# Side-chain swaps in an antibody Fv against a helix-turn-helix regulator

The target is a helix-turn-helix transcriptional regulator from Gammaproteobacteria.

Target sequence: MATLTTNIRFIRLPEVIRTSGLSRSQIYRLCASGHFPQSVKLGEATAAWVEAEIQQWCAAQVAARNEQEAA

Starting Fv, numbered sequentially along each chain: VH: QVQLVQSGAEVKKPGASVKVSCKASGYTFTRAPIHWVRQAPGQGLEWMGWINILFDVTNYAQKVQGRVTMTADTSTSTAYMDLRSLRSDDTAVYYCARTDESGTLLVWGQGTTVTVSS VL: DIVMTQTPLSLSVTPGQPASISCKSSQSLLGIDLIPFLYWYLQKPGQPPQLLIYEGSNRASGVPDRFSGSGSGTDFTLKISRVEAEDVGIYYCMQLYQPPLTFGQGTKVEIK

Computed backbone of the complex, before any changes:
């Protein structure tokens, strides 16, 4: 993943919820179990996610549905 | 069906390393993390860590931090747990497990017995 | 680390009788949605663990309705309404609230 530093966009939890369709509790469960992209701590009480990773996770869910359908 | 099939039993001496494999089938390997959990003889379950294969990110239990490396080979759909500097108290059955869509540890491998003795 | 404490550590049960297992966590496992990060597993002799109850009270697919989970916050209970021979094994509670994921010590259930 070269050059991500020039194209990185951080999004906060409300946008993560809107983008993923997951609830806050689901997001934290999936982070704890390693199933969801990990947050980046931007300050002592500030967590954000890399937008590209959230999009990639969402794309993986769509791909999983398509593979189930094809089977 | 989703299956996790682990490598066979190992006998090792203190100070050696062991690498346990976990071959996944029946699902897209990169879409669920693999956890490693061990169980010493007559003891309970101890979580060792997970690997998120899609992002190649790991999270290790503090007790094994520095001695463990979890990796995955997407071309063979196989996860690996490498434990170094083995001690007698590393004798255990080692399980791999994958999460379902909710993050719950649902599918477990059959276990790999690792015996560390002089 | 969240400490999970199970009681009792061993149960000997007459077939057809109920069994009850307690799990207490060192801190609340309750999510903001009021759904607990608490799971129950059964490990039958010589087998890997299998999921029985997820999120405090939901039975996993294929688990008989004689198994039920209850509780909130820090105090959780697994009940087996009528113990059968196939229920023999070690029961573990586990928390998914935060890493490291931790298990209770286990409760061995035997038939007497």
């Amino acid at each position: 993943m070269a050059t991500l530093t020039t194209n990185i966009r951080f999004i906060r939890l409300p946008e993560v919820i809107r983008t993923s369709g997951l609830s806050r509790s689901q997001i934290y469960r999936l982070c704890a179990s390693g199933h969801f992209p990990q947050s980046v701590k931007l300050g002592e009480a500030t967590a954000a996610w890399v937008e590209a990773e959230i999009q990639q996770w969402c794309a993986a869910q769509v791909a999983a549905r398509n593979e189930q359908e094809a089977a | 069906q989703v299956q996790l099939v682990q490598s066979g039993a190992e006998v090792k001496k203190p100070g050696a390393s062991v690498k346990v494999s976990c071959k996944a089938s029946g699902y897209t390997f990169t879409r669920a993390p693999i956890h490693w959990v061990r169980q010493a003889p007559g003891q309970g379950l101890e979580w060792m860590g997970w690997i998120n294969i899609l992002f190649d990110v790991t999270n290790y239990a503090q007790k094994v931090q520095g001695r463990v490396t979890m990796t995955a080979d997407t071309s063979t759909s196989t996860a690996y747990m490498d434990l170094r500097s083995l001690r007698s108290d590393d004798t255990a059955v080692y399980y791999c497990a994958r999460t379902d869509e909710s993050g719950t540890l649902l599918v477990w491998g059959q276990g790999t017995t690792v015996t560390v003795s002089s | 680390d969240i400490v999970m404490t199970q009681t009792p550590l061993s149960l000997s049960v007459t077939p057809g009788q109920p069994a009850s297992i307690s799990c207490k966590s060192s801190q609340s496992l309750l999510g903001i949605d009021l759904i607990p990060f608490l799971y129950w597993y059964l490990q039958k002799p010589g087998q890997p663990p299998q999921l029985l109850i997820y999120e405090g009270s939901n039975r996993a697919s294929g688990v008989p309705d004689r198994f039920s989970g209850s509780g909130s916050g820090t105090d959780f209970t697994l009940k087996i309404s009528r113990v059968e021979a196939e229920d023999v094994g070690i029961y573990y509670c586990m928390q998914l609230y935060q890493p490291p994921l931790t298990f209770g010590q286990g409760t061995k259930v035997e038939i007497k």

Every structure and every effect on binding described here is computed, not measured.

## Light F37->N

What does light F37->N, in CDR-L1, do to the starting design? Computed binding goes up, and this candidate becomes the current lead. The starting Fv cannot be placed reliably on the target, whereas light N37 now hydrogen-bonds to target R29. A small amide probably suits this arginine better than a phenyl ring does.

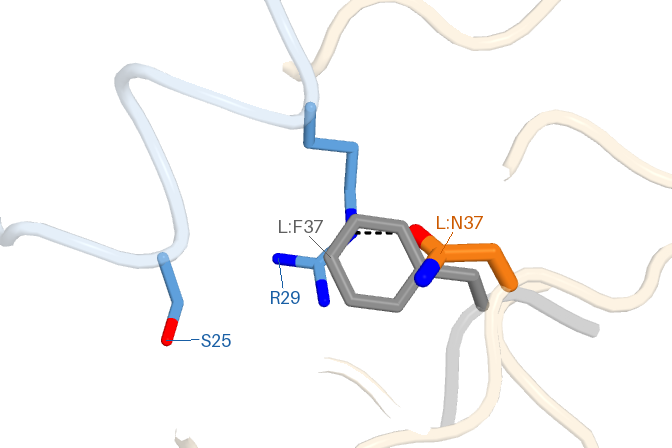
Light F37->N beside target S25 and R29, with the old side chain gray, the new one orange and target residues blue. Dashes in these pictures mark polar contacts in a single prediction; only those that persist from model to model count as bonds in the text.

## Light D33->S

How does light D33->S fare in the same loop? The swap is predicted to be damaging and is dropped. Light D33 forms a salt bridge with target R29 and rests against target S25, with a backbone hydrogen bond there. With serine the binding mode becomes uncertain, suggesting that the negative charge helps anchor the loop.

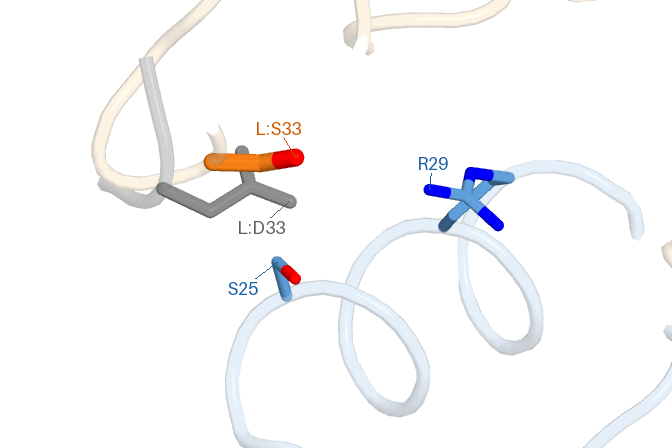
Light D33->S with target S25 and R29.

## Heavy T99->V

What follows from heavy T99->V in CDR-H3? Computed binding holds about steady, so the current lead keeps threonine. Its hydroxyl hydrogen-bonds to target H35, while valine, similar in shape but nonpolar, only grazes target S33 and H35. That bond seems to contribute little.

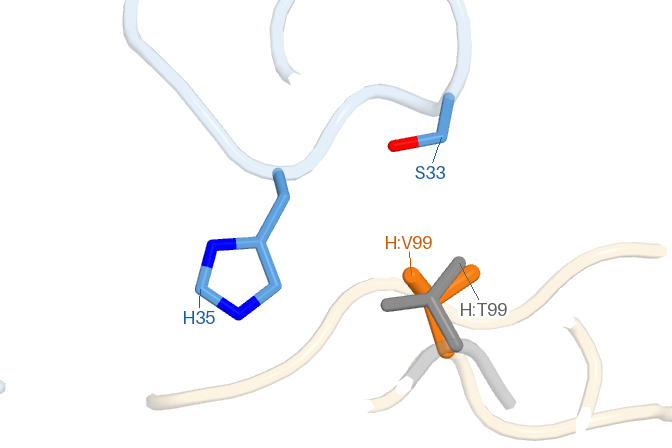
Heavy T99->V with target S33 and H35.

## Heavy F55->A

What is the effect of heavy F55->A in CDR-H2? Computed binding goes down, and phenylalanine stays. Its ring lies against target P37, E53 and Q56, while the alanine candidate has no dependable placement. A methyl group is probably too small to cover this surface.

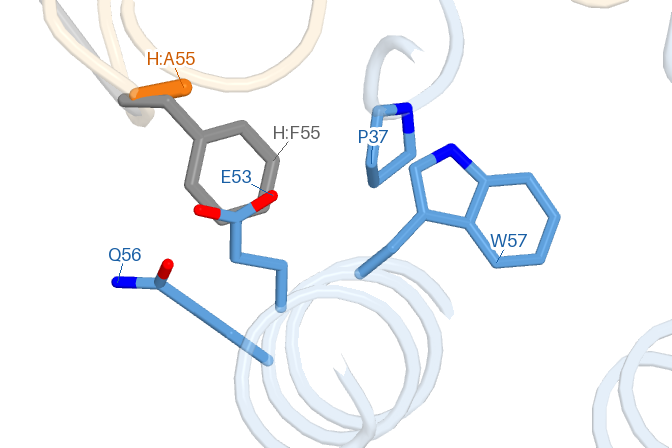
Heavy F55->A with target P37, E53, Q56 and W57.

## Heavy R31->F and light I32->S

What happens when heavy R31->F in CDR-H1 accompanies light I32->S in CDR-L1? The pair is predicted to be advantageous, and both swaps carry forward.

Heavy R31 lies against target A64 alone, whereas phenylalanine spans target A60, A63 and A64, a nonpolar helix face well suited to a ring. Light I32 leans on target R24, while serine instead hydrogen-bonds to target S25 through backbone and side chain. Either swap, or both, could account for the gain.

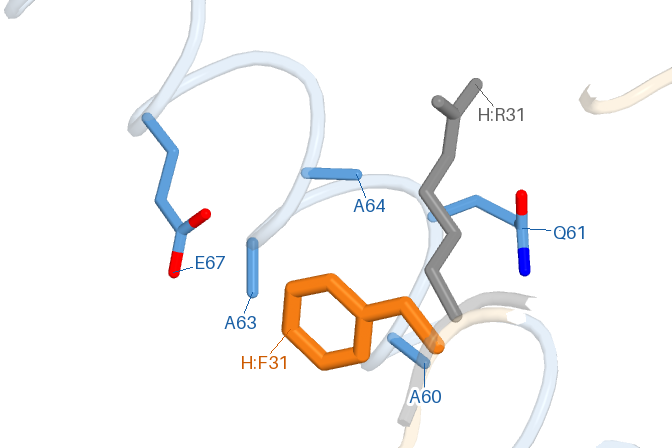
Heavy R31->F with target A60, Q61, A63, A64 and E67.

## Heavy A32->Y

Where does heavy A32->Y, in CDR-H1, take the design? Computed binding rises, and tyrosine joins the current lead. Alanine scarcely reaches target H35, but tyrosine settles against it. Elsewhere, light D33 gains a hydrogen bond to target S25, and light I35 a backbone hydrogen bond to target R29. The larger side chain may help seat the whole Fv.

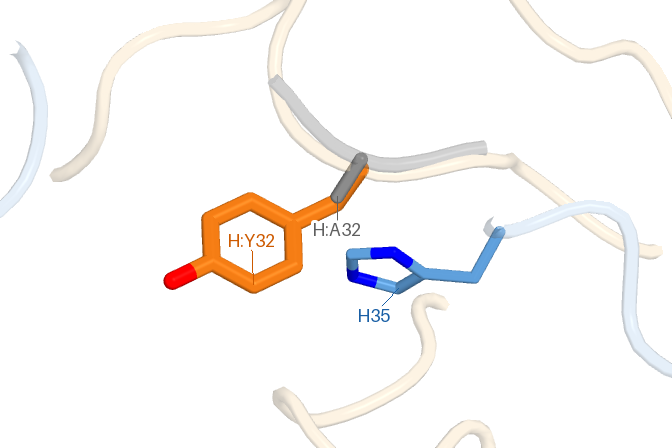
Heavy A32->Y with target H35.

## Light G31->D

What comes of light G31->D in CDR-L1? It is predicted to be damaging, so glycine remains. Glycine brushes target S25 and R29; aspartate presses against S25, and the backbone bond from light I35 to target R29 disappears. The loop may have to adjust to the added side chain, though the contacts do not settle the cause.

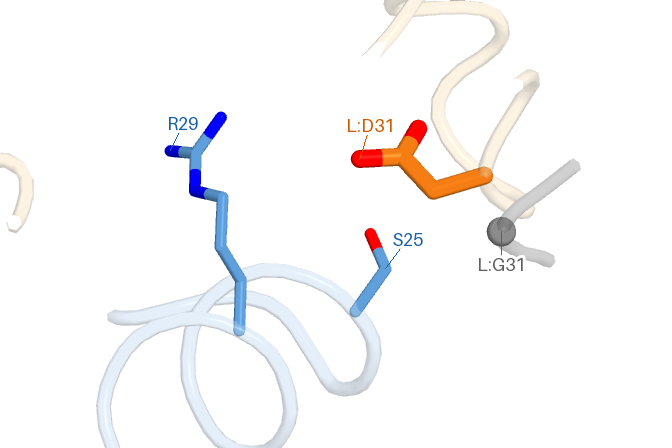
Light G31->D with target S25 and R29.

## Heavy Y32->T

How does the current lead respond to heavy Y32->T in CDR-H1? Computed binding falls, and the candidate is set aside. Threonine still sits against target H35, although light I35 loses its backbone bond to target R29. Since both alanine and threonine trail tyrosine, a broad aromatic face plausibly covers the histidine better.

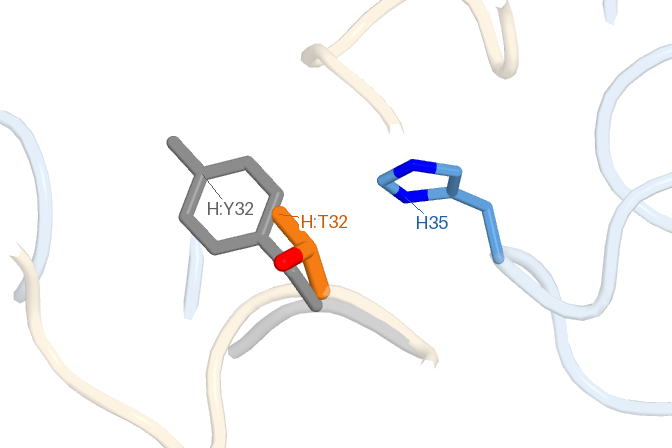
Heavy Y32->T with target H35.

## Light G31->D and light P36->N

What if light G31->D comes with light P36->N, also in CDR-L1? Together they are predicted to be tolerated, with no clear gain, and neither is kept.

Where glycine only skims the surface, light D31 now meets target S25 and forms a salt bridge with target R29. Light D33 gives up its own bridge and its hydrogen bonds to S25, bonding to target S23 instead. Heavy T28 adds a backbone hydrogen bond to target E67, and light L96 contacts R29. Neither residue at light position 36 engages the target consistently, so removing the proline may act indirectly, letting one aspartate stand in for another.

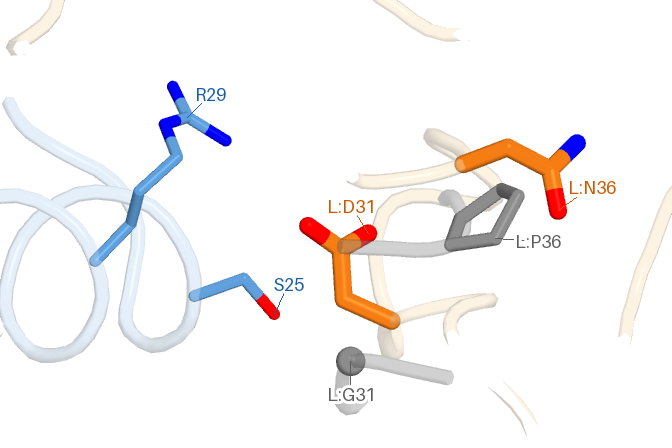
Light G31->D and light P36->N with target S25 and R29.

## Light D33->K

What does light D33->K do in CDR-L1? Computed binding drops sharply, and aspartate is retained. Lysine lies against target S23, losing the hydrogen bonds to target S25 and the salt bridge to target R29. Light I35 also lets go of R29, and although light E55 and L96 now reach that arginine, they do not compensate. Repulsion between positive charges may add to the cost of the lost bonds.

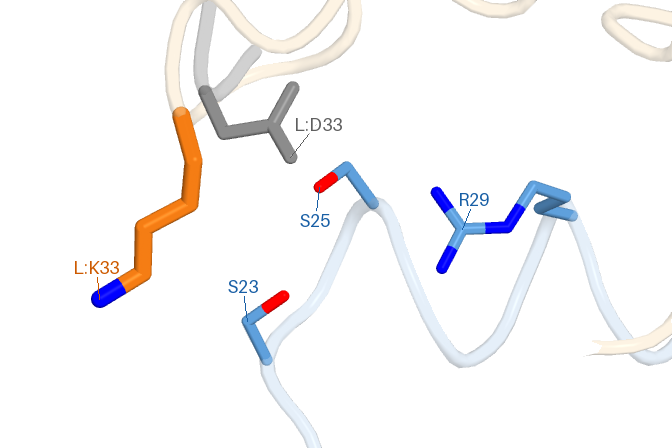
Light D33->K with target S23, S25 and R29.

## Light D33->T

And how does light D33->T compare with the current lead? This swap is predicted to be severely damaging and is discarded. Threonine makes only glancing contact with target S23 and S25. Light S32 trades its hydrogen bonds to S25 for a bond to that residue's backbone, light I35 releases target R29, and light E55 forms a salt bridge with R29.

Serine, lysine and threonine all fall short, which points to the missing carboxylate as the shared problem.

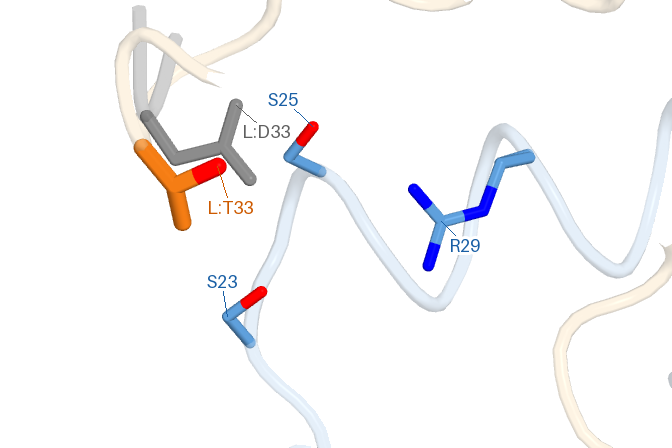
Light D33->T with target S23, S25 and R29.

## Heavy F55->S and light I35->D

What results from heavy F55->S in CDR-H2 together with light I35->D in CDR-L1? Computed binding goes down steeply, and neither swap is adopted.

Serine has no lasting contact where phenylalanine covers target P37, E53, Q56 and W57, and heavy F31 slips off target A60. Light D35 only brushes target R29, without isoleucine's backbone bond, while light E55 gains a salt bridge there. The earlier alanine candidate makes the lost ring a likely contributor, but the two swaps' shares cannot be separated.

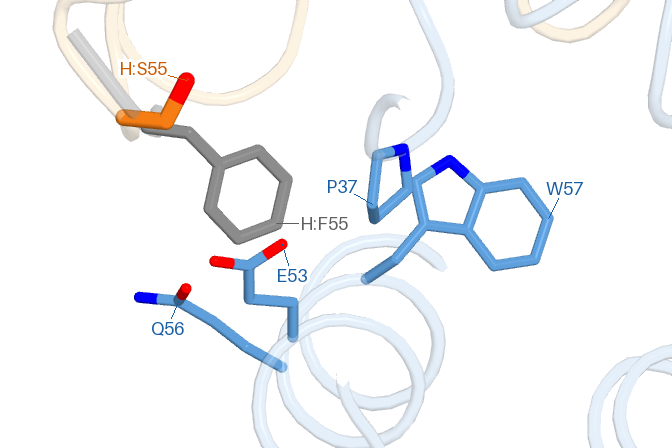
Heavy F55->S with target P37, E53, Q56 and W57.

## Heavy T99->V

What does heavy T99->V in CDR-H3 do to the current lead as it now stands? Computed binding goes up, and valine is carried forward. Threonine here only grazes target S33 and H35, without its earlier hydrogen bond. Valine fits against target H35, and the gain comes despite light I35 losing its backbone bond to target R29.

The swap probably now adds nonpolar contact without sacrificing a bond at this position. A neutral swap can be worth revisiting once its surroundings change.

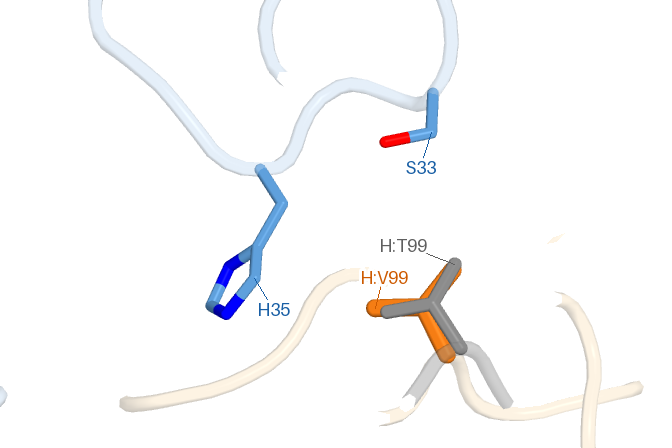
Heavy T99->V with target S33 and H35.

## Heavy D100->N

How does heavy D100->N, next along CDR-H3, fare? It is predicted to be tolerated, but brings no clear benefit and is not kept. Aspartate and asparagine both barely reach target H35, so this charge appears to matter little.

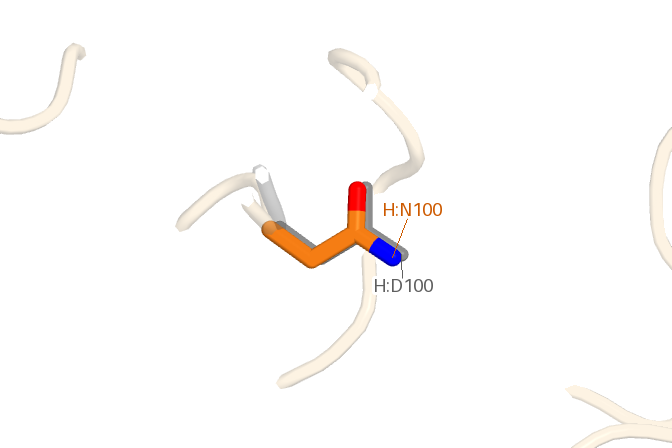
Heavy D100->N, with no target residue near enough to draw.

## Heavy I53->P

What happens with heavy I53->P in CDR-H2? Computed binding is essentially unchanged, and isoleucine stays. Neither residue keeps contact with the target, and the loop seems able to accommodate proline's restricted backbone.

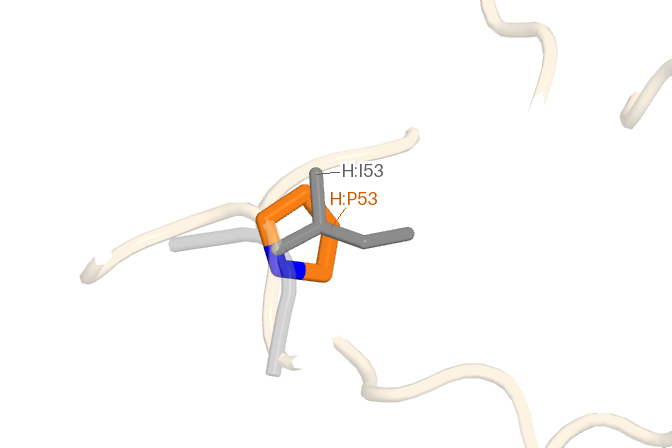
Heavy I53->P, with no target residue close enough to show.

## The resulting design

The best design carries heavy R31->F, A32->Y and T99->V, plus light I32->S and F37->N. Its computed binding is far above that of the starting Fv, though the predicted interface is only moderately confident.

Final sequence: VH: QVQLVQSGAEVKKPGASVKVSCKASGYTFTFYPIHWVRQAPGQGLEWMGWINILFDVTNYAQKVQGRVTMTADTSTSTAYMDLRSLRSDDTAVYYCARVDESGTLLVWGQGTTVTVSS VL: DIVMTQTPLSLSVTPGQPASISCKSSQSLLGSDLIPNLYWYLQKPGQPPQLLIYEGSNRASGVPDRFSGSGSGTDFTLKISRVEAEDVGIYYCMQLYQPPLTFGQGTKVEIK

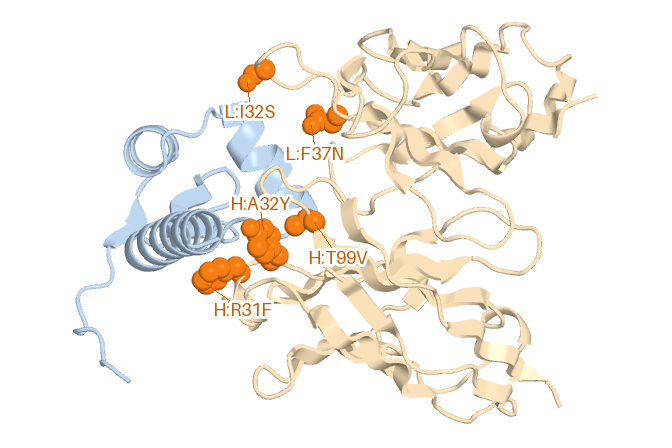
The whole final complex, with the target pale blue, the binder pale orange and side chains that differ from the start as orange spheres.

## What this target wants from a binder

At target S25 and R29, the predictions favor a polar CDR-L1: an aspartate at light 33 for the salt bridge, and small hydrogen-bonding residues such as light N37 and S32. Light L96 and P99 add nonpolar contact around target A32.

Around target H35, they favor an aromatic ring at heavy 32 and, in the final setting, valine at heavy 99. Nearby, heavy W50, H35 and N52, all unvaried, hydrogen-bond to the backbone of target A32, S33 and G34, respectively. A large hydrophobic ring at heavy 55 covers target P37, E53, Q56 and W57. Heavy F31 covers the target's alanine patch, though its benefit is seen only together with light S32.

The predictions argue against replacing light D33, shrinking heavy F55 or Y32, and placing aspartate at light 31 on its own. Heavy 53 and 100, which contribute little contact, appear more permissive.